Researcher: The target is a MORN repeat protein from Paramecium, possibly just one domain of it, and the binder is a nanobody.

Target sequence: MHGQGILEDFLNKTKYIGQFKDGQKDGEGIFKISDQQEIEGTFRNDQPSGKCKERICQVVVENLKKNLIETLEEGEYNNGIKTGVFSSITTSNDLIIQKTKYYENGQLIYEEEDDS

Starting nanobody: QVQLVESGGGLVQPGGSLRLSCVDSRSSSVNYYRNWYRQAPGKERELVAALTNIGSTNYADSVKGRFTISRDNAKNTVYLQMRDLKPEDTAVYYCNLRNLFTGKEGPWGQGTQVTVSS

Where is the site?

Modeller: It spans strands bearing target Asp9, Phe31 and Ile33, and loops bearing Asn12, Gln47 and Gly80. Nanobody numbering is sequential, without an antibody scheme. All the structures and outcomes we discuss are computed, not measured.

Researcher: The starting design is our incumbent, the best so far. In CDR3, its Phe101 makes a backbone hydrogen bond to target Lys25 and packs against Phe31, Ile39, Gln47, Pro48 and Gly80. Does Phe101 to Tyr improve predicted binding?

Modeller: No, it is on a par, so the incumbent stays. Tyrosine keeps those contacts except Ile39. The shared aromatic ring probably does the work, with no net gain from the hydroxyl.

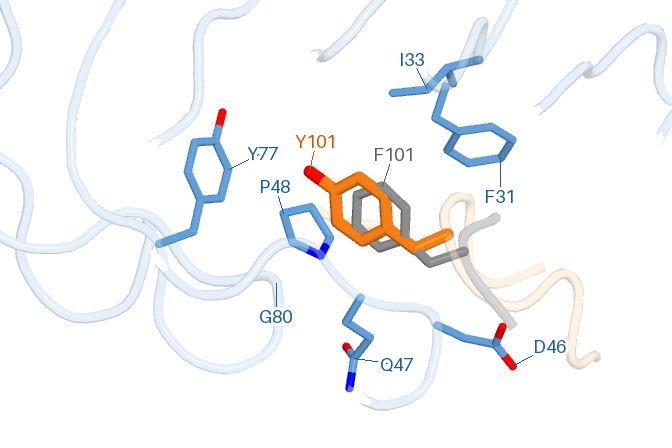
Phe101 to Tyr near target Phe31, Gln47 and Pro48, with the old side chain gray, the new one orange and target residues blue. Only one of the repeated predictions is pictured each time, with dashes for its possible hydrogen bonds; some don't hold up in repeat predictions, and the text doesn't count them.

Researcher: Binder Tyr33, in CDR1, hydrogen bonds to the backbone of target Ile33. True or false: Tyr33 to Lys strengthens predicted binding.

Modeller: False; it is essentially unchanged. Lysine only grazes target Asn12, and binder Ile54 loses touch with target Gln36. The tyrosine's hydrogen bond seems dispensable.

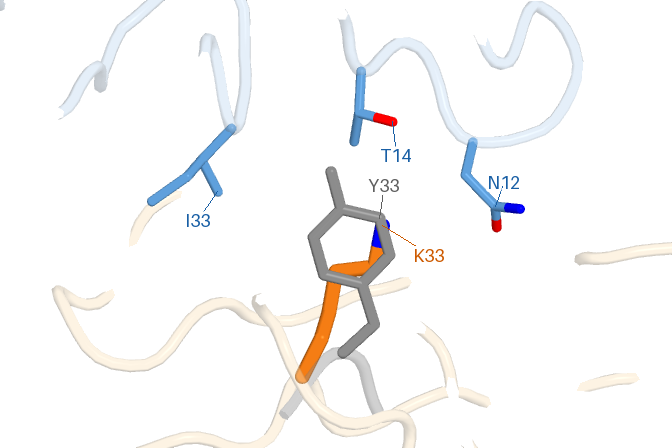
Tyr33 to Lys, with target Asn12, Thr14 and Ile33.

Researcher: Asn31, also in CDR1, hydrogen bonds to the backbone of target Gly80. If Asn31 to Gly were the only difference, would predicted binding remain the same?

Modeller: No, it would fall sharply, and the nanobody has no reliable placement. Glycine removes the bonding side chain and may also loosen the loop.

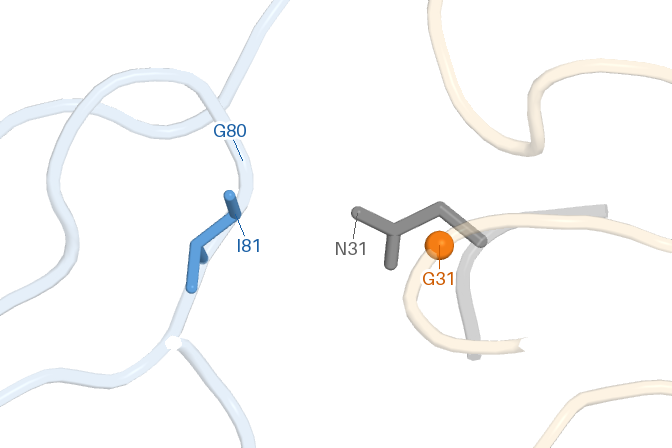
Asn31 to Gly, with target Gly80 and Ile81.

Researcher: Does Asn31 to His, at that same Gly80 contact, improve on the incumbent?

Modeller: No, predicted binding declines. Histidine finds no lasting contact, and Ile54 again loses target Gln36. Its ring can form hydrogen bonds, but probably lacks the right geometry here.

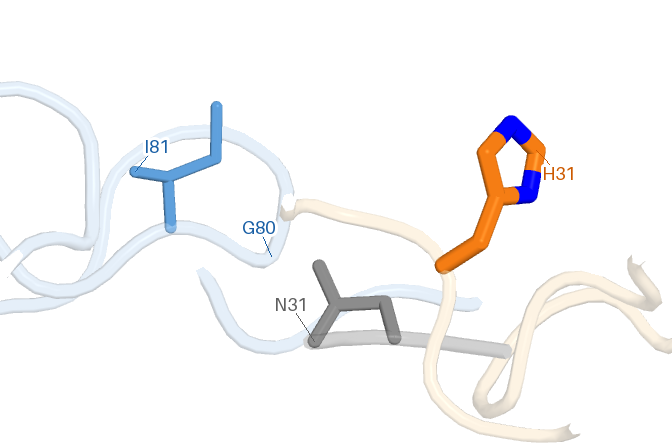
Asn31 to His, with target Gly80 and Ile81.

Researcher: This round combines Asn31 to Asp, Tyr33 to Leu and Leu100 to Phe. The first two residues bond to the target backbone, while Leu100, in CDR3, rests against target Ile33. True or false: the combination strengthens predicted binding.

Modeller: False; it gets weaker, and the pose is uncertain. Aspartate lacks asparagine's hydrogen bond donor, which may matter, but no single edit can be blamed.

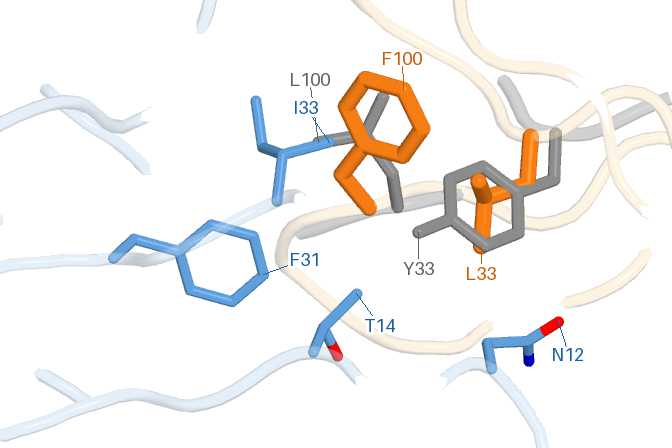
Tyr33 to Leu and Leu100 to Phe, with target Asn12, Thr14, Phe31 and Ile33.

Researcher: If Asn31 to Thr alone replaced the side chain bonded to target Gly80, would predicted binding hold steady?

Modeller: No, it would decrease. Threonine just brushes target Gly80 and Ile81. Binder Arg98 stops packing against target Asn12, and binder Lys64 comes near the like-charged target Lys13. Together, the Asn31 variants suggest a need for the amide's particular reach and geometry.

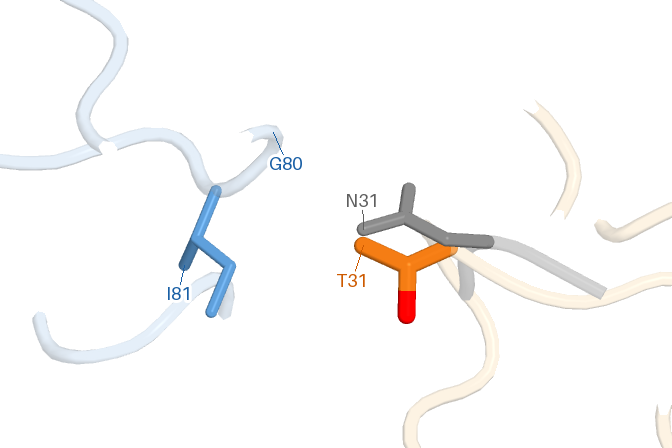
Asn31 to Thr, with target Gly80 and Ile81.

Researcher: In CDR2, Ile54 lies against target Gln36, Gln37 and Ile56, and Asn58 against Lys13. Phe101 sits by target Phe31 and Pro48. Do Ile54 to Asn, Asn58 to Gln and Phe101 to Trp together improve predicted binding?

Modeller: No, it declines, with no dependable pose. Lost hydrophobic packing at 54 or crowding at 101 could contribute, but this round cannot separate them.

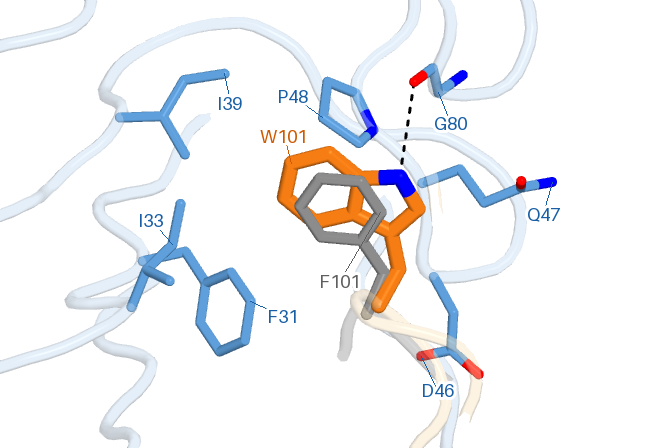
Phe101 to Trp, with target Phe31, Ile39, Gln47 and Pro48.

Researcher: True or false: Asn58 to His, at the contact with target Lys13, strengthens predicted binding.

Modeller: False; it is essentially unchanged. Histidine has no stable partner, and binder Arg98 loses its salt bridge to target Asp9. The contacts don't explain why that costs so little.

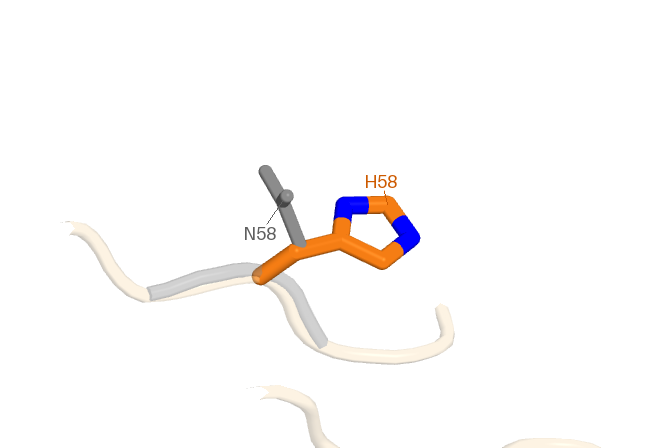
Asn58 to His, with the old binder laid onto the new pose and no target residue near enough to draw.

Researcher: In CDR3, Arg98 pairs with target Asp9 and touches Asn12, Leu100 meets Ile33, and Phe101 lies by Phe31 and Pro48. With Arg98 to Glu, Leu100 to Met and Phe101 to Gln, would predicted binding remain the same?

Modeller: No, it would drop steeply, leaving no trustworthy pose. Putting a negative charge near Asp9 and removing the aromatic ring are both plausible causes, though neither is isolated.

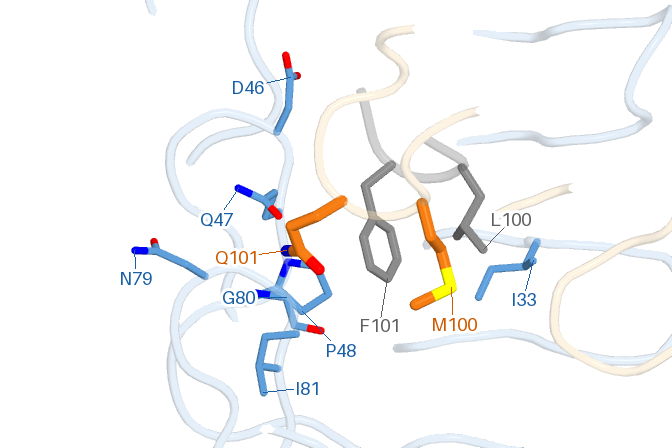
Phe101 to Gln and Leu100 to Met, laid onto the earlier design's pose, with target Ile33, Gln47, Pro48 and Gly80.

Researcher: Does Asn58 to Ile, again by target Lys13, improve predicted binding?

Modeller: No, it is on a par, and the starting design remains the incumbent. Like histidine, isoleucine makes no persistent contact, and Arg98's salt bridge disappears. Position 58 appears to contribute little.

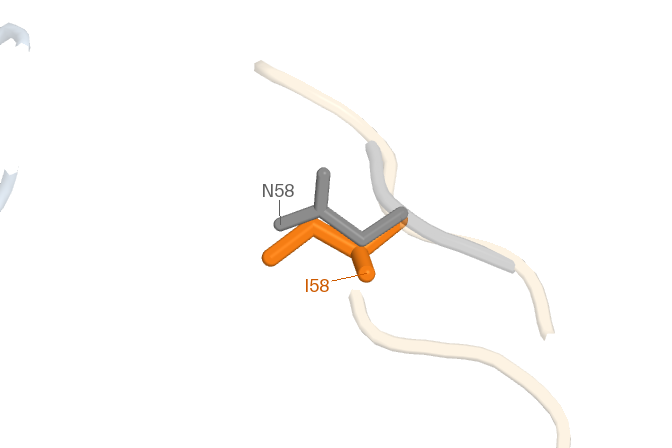
Asn58 to Ile, with the old binder laid onto the new pose and no target residue near enough to draw.

Researcher: Take Tyr33 to Phe, Ser56 to Val and Gly103 to Arg. Tyr33 bonds to the backbone of target Ile33, Ser56 in CDR2 bonds to Gln36, and Gly103 in CDR3 has no regular partner. True or false: these strengthen predicted binding.

Modeller: True, it improves, and all three enter the incumbent. Phe33 packs against target Asn12 and Thr14, Val56 against Gln36, and Arg103 against Asp9. Binder Asn35 now hydrogen bonds to target Asn12, while binder Tyr37 and Arg98 reach Leu11. Arg98 trades packing on Asn12 for a hydrogen bond, and Ile54 lets go of Gln36. Broader contact with the Leu11 and Asn12 loop may explain the gain, but the credit belongs to the set.

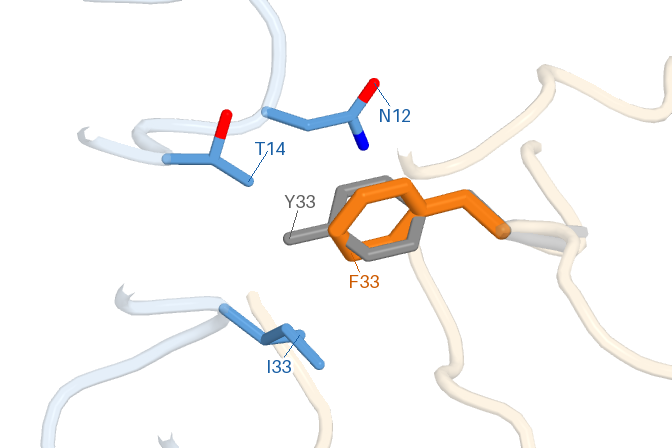
Tyr33 to Phe, with target Asn12, Thr14 and Ile33.

Researcher: Thr52, in CDR2, skims target Ile33 and Gln37. Arg98 engages Asp9, Leu11 and Asn12, and Leu100 meets Ile33. With Thr52 to Ser, Arg98 to Asn and Leu100 to Asn, would predicted binding remain the same?

Modeller: No, it would be far weaker, with no credible pose. The edits remove a long charged side chain and a hydrophobic one, likely undermining CDR3's hold, though their separate effects are unknown.

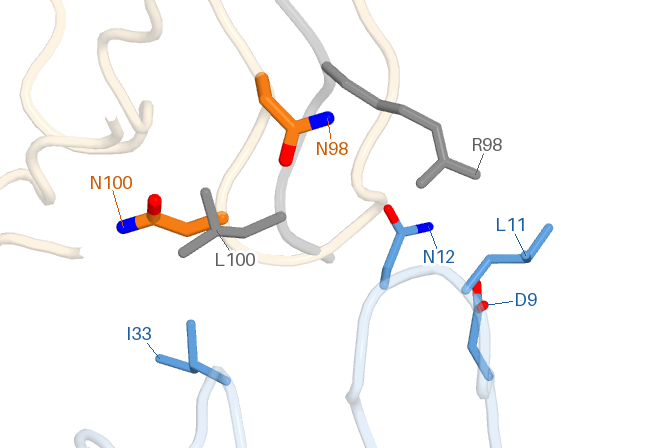
Arg98 to Asn and Leu100 to Asn, with target Asp9, Leu11, Asn12 and Ile33.

Researcher: Leu100 still rests on target Ile33. Does Leu100 to Ile improve on the incumbent?

Modeller: Yes, predicted binding improves, and the edit is kept. Ile100 contacts target Phe31 as well as Ile33. Branching nearer the backbone probably fits this hydrophobic patch better at the same size.

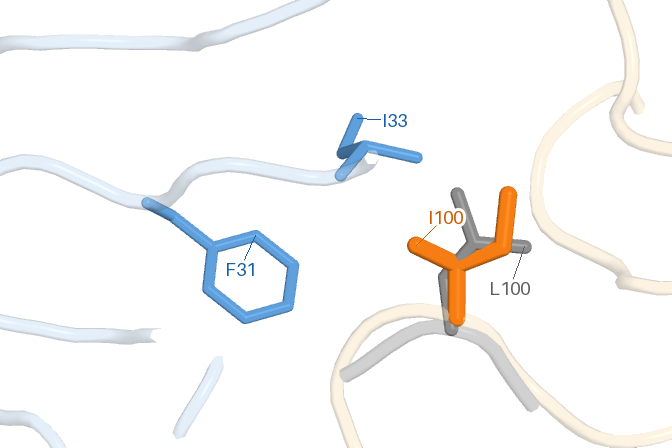
Leu100 to Ile, with target Phe31 and Ile33.

Researcher: Thr52 now only brushes target Gln37. True or false: Thr52 to Asp strengthens predicted binding.

Modeller: True, it improves, so Asp52 joins the incumbent. It lightly touches target Ile33, Ser34 and Gln37, while binder Asn53 loses a hydrogen bond to Gln37. Those contacts don't account for the gain.

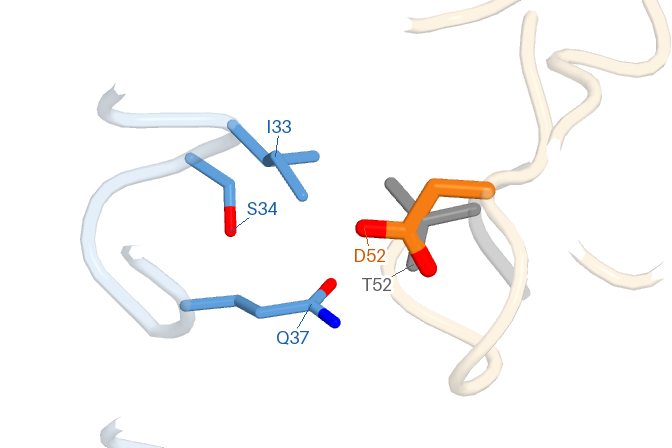
Thr52 to Asp, with target Ile33, Ser34 and Gln37.

Researcher: Binder Ile54 packs against target Gln37 and Ile56. If Ile54 to Asn were the only difference, would predicted binding remain the same?

Modeller: No, it would decrease. Asparagine makes only glancing contact with both. A polar amide is probably a poor substitute for hydrocarbon against target Ile56.

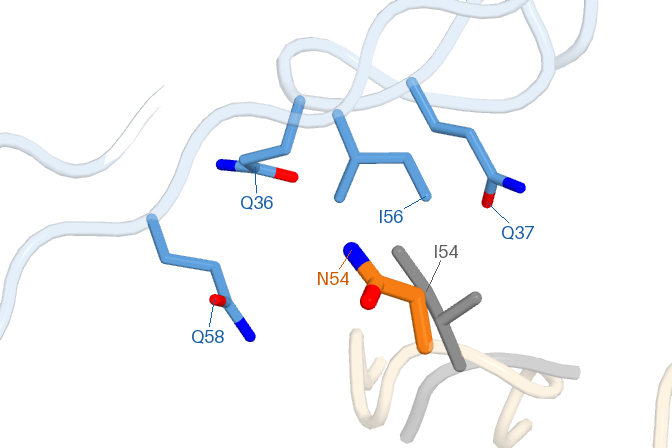
Ile54 to Asn, with target Gln36, Gln37 and Ile56.

Researcher: Thr102, in CDR3, lies against target Gln47. Does Thr102 to Asn improve predicted binding?

Modeller: No, it declines greatly, so Thr102 stays. Asparagine packs against target Asp46 instead. Threonine's branch may help shape the loop, but the contact shift alone doesn't explain so large a loss.

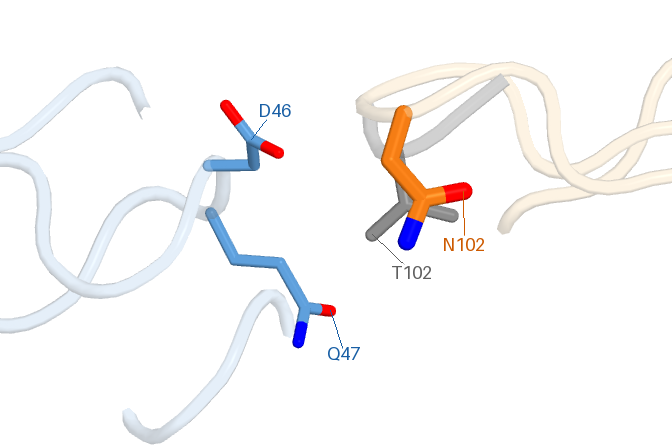
Thr102 to Asn, with target Asp46 and Gln47.

Researcher: Which design is best overall?

Modeller: The one carrying Tyr33 to Phe, Thr52 to Asp, Ser56 to Val, Leu100 to Ile and Gly103 to Arg. It is predicted to bind far better than the start, with a confidently modelled interface.

Final nanobody: QVQLVESGGGLVQPGGSLRLSCVDSRSSSVNYFRNWYRQAPGKERELVAALDNIGVTNYADSVKGRFTISRDNAKNTVYLQMRDLKPEDTAVYYCNLRNIFTRKEGPWGQGTQVTVSS

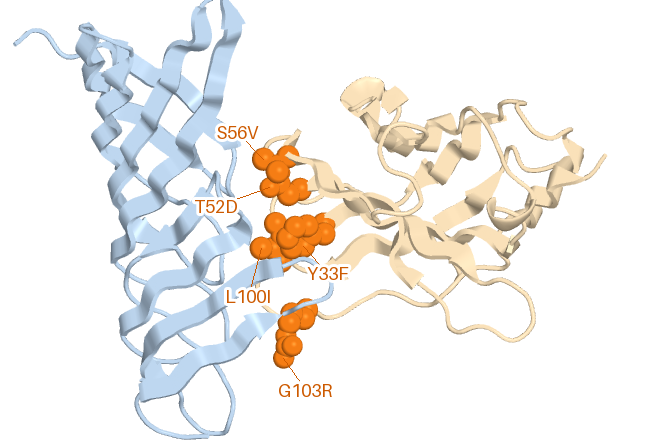
The whole final complex, with the target pale blue, the binder pale orange and side chains that differ from the start as orange spheres.

Researcher: What does this target want from a binder?

Modeller: The predictions favor Asn31 bonding to the backbone of target Gly80, and hydrophobic packing from Ile100 on target Phe31 and Ile33 and from Ile54 on target Ile56. They favor Thr102 beside target Gln47, and are equally content with phenylalanine or tyrosine at 101, against target Phe31 and Pro48.

The region around target Asp9, Leu11 and Asn12 is covered by binder Arg98, Arg103, Phe33, Asn35, and framework Tyr37 and Leu47, though their individual worth is unsettled. Phe33, Val56 and Arg103 are favored as a group, Asp52 is favored for unclear reasons, and position 58 seems tolerant.

The predictions argue against replacing Asn31, putting asparagine at 54 or 102, or giving up Arg98 together with the hydrophobic packing next to it in CDR3.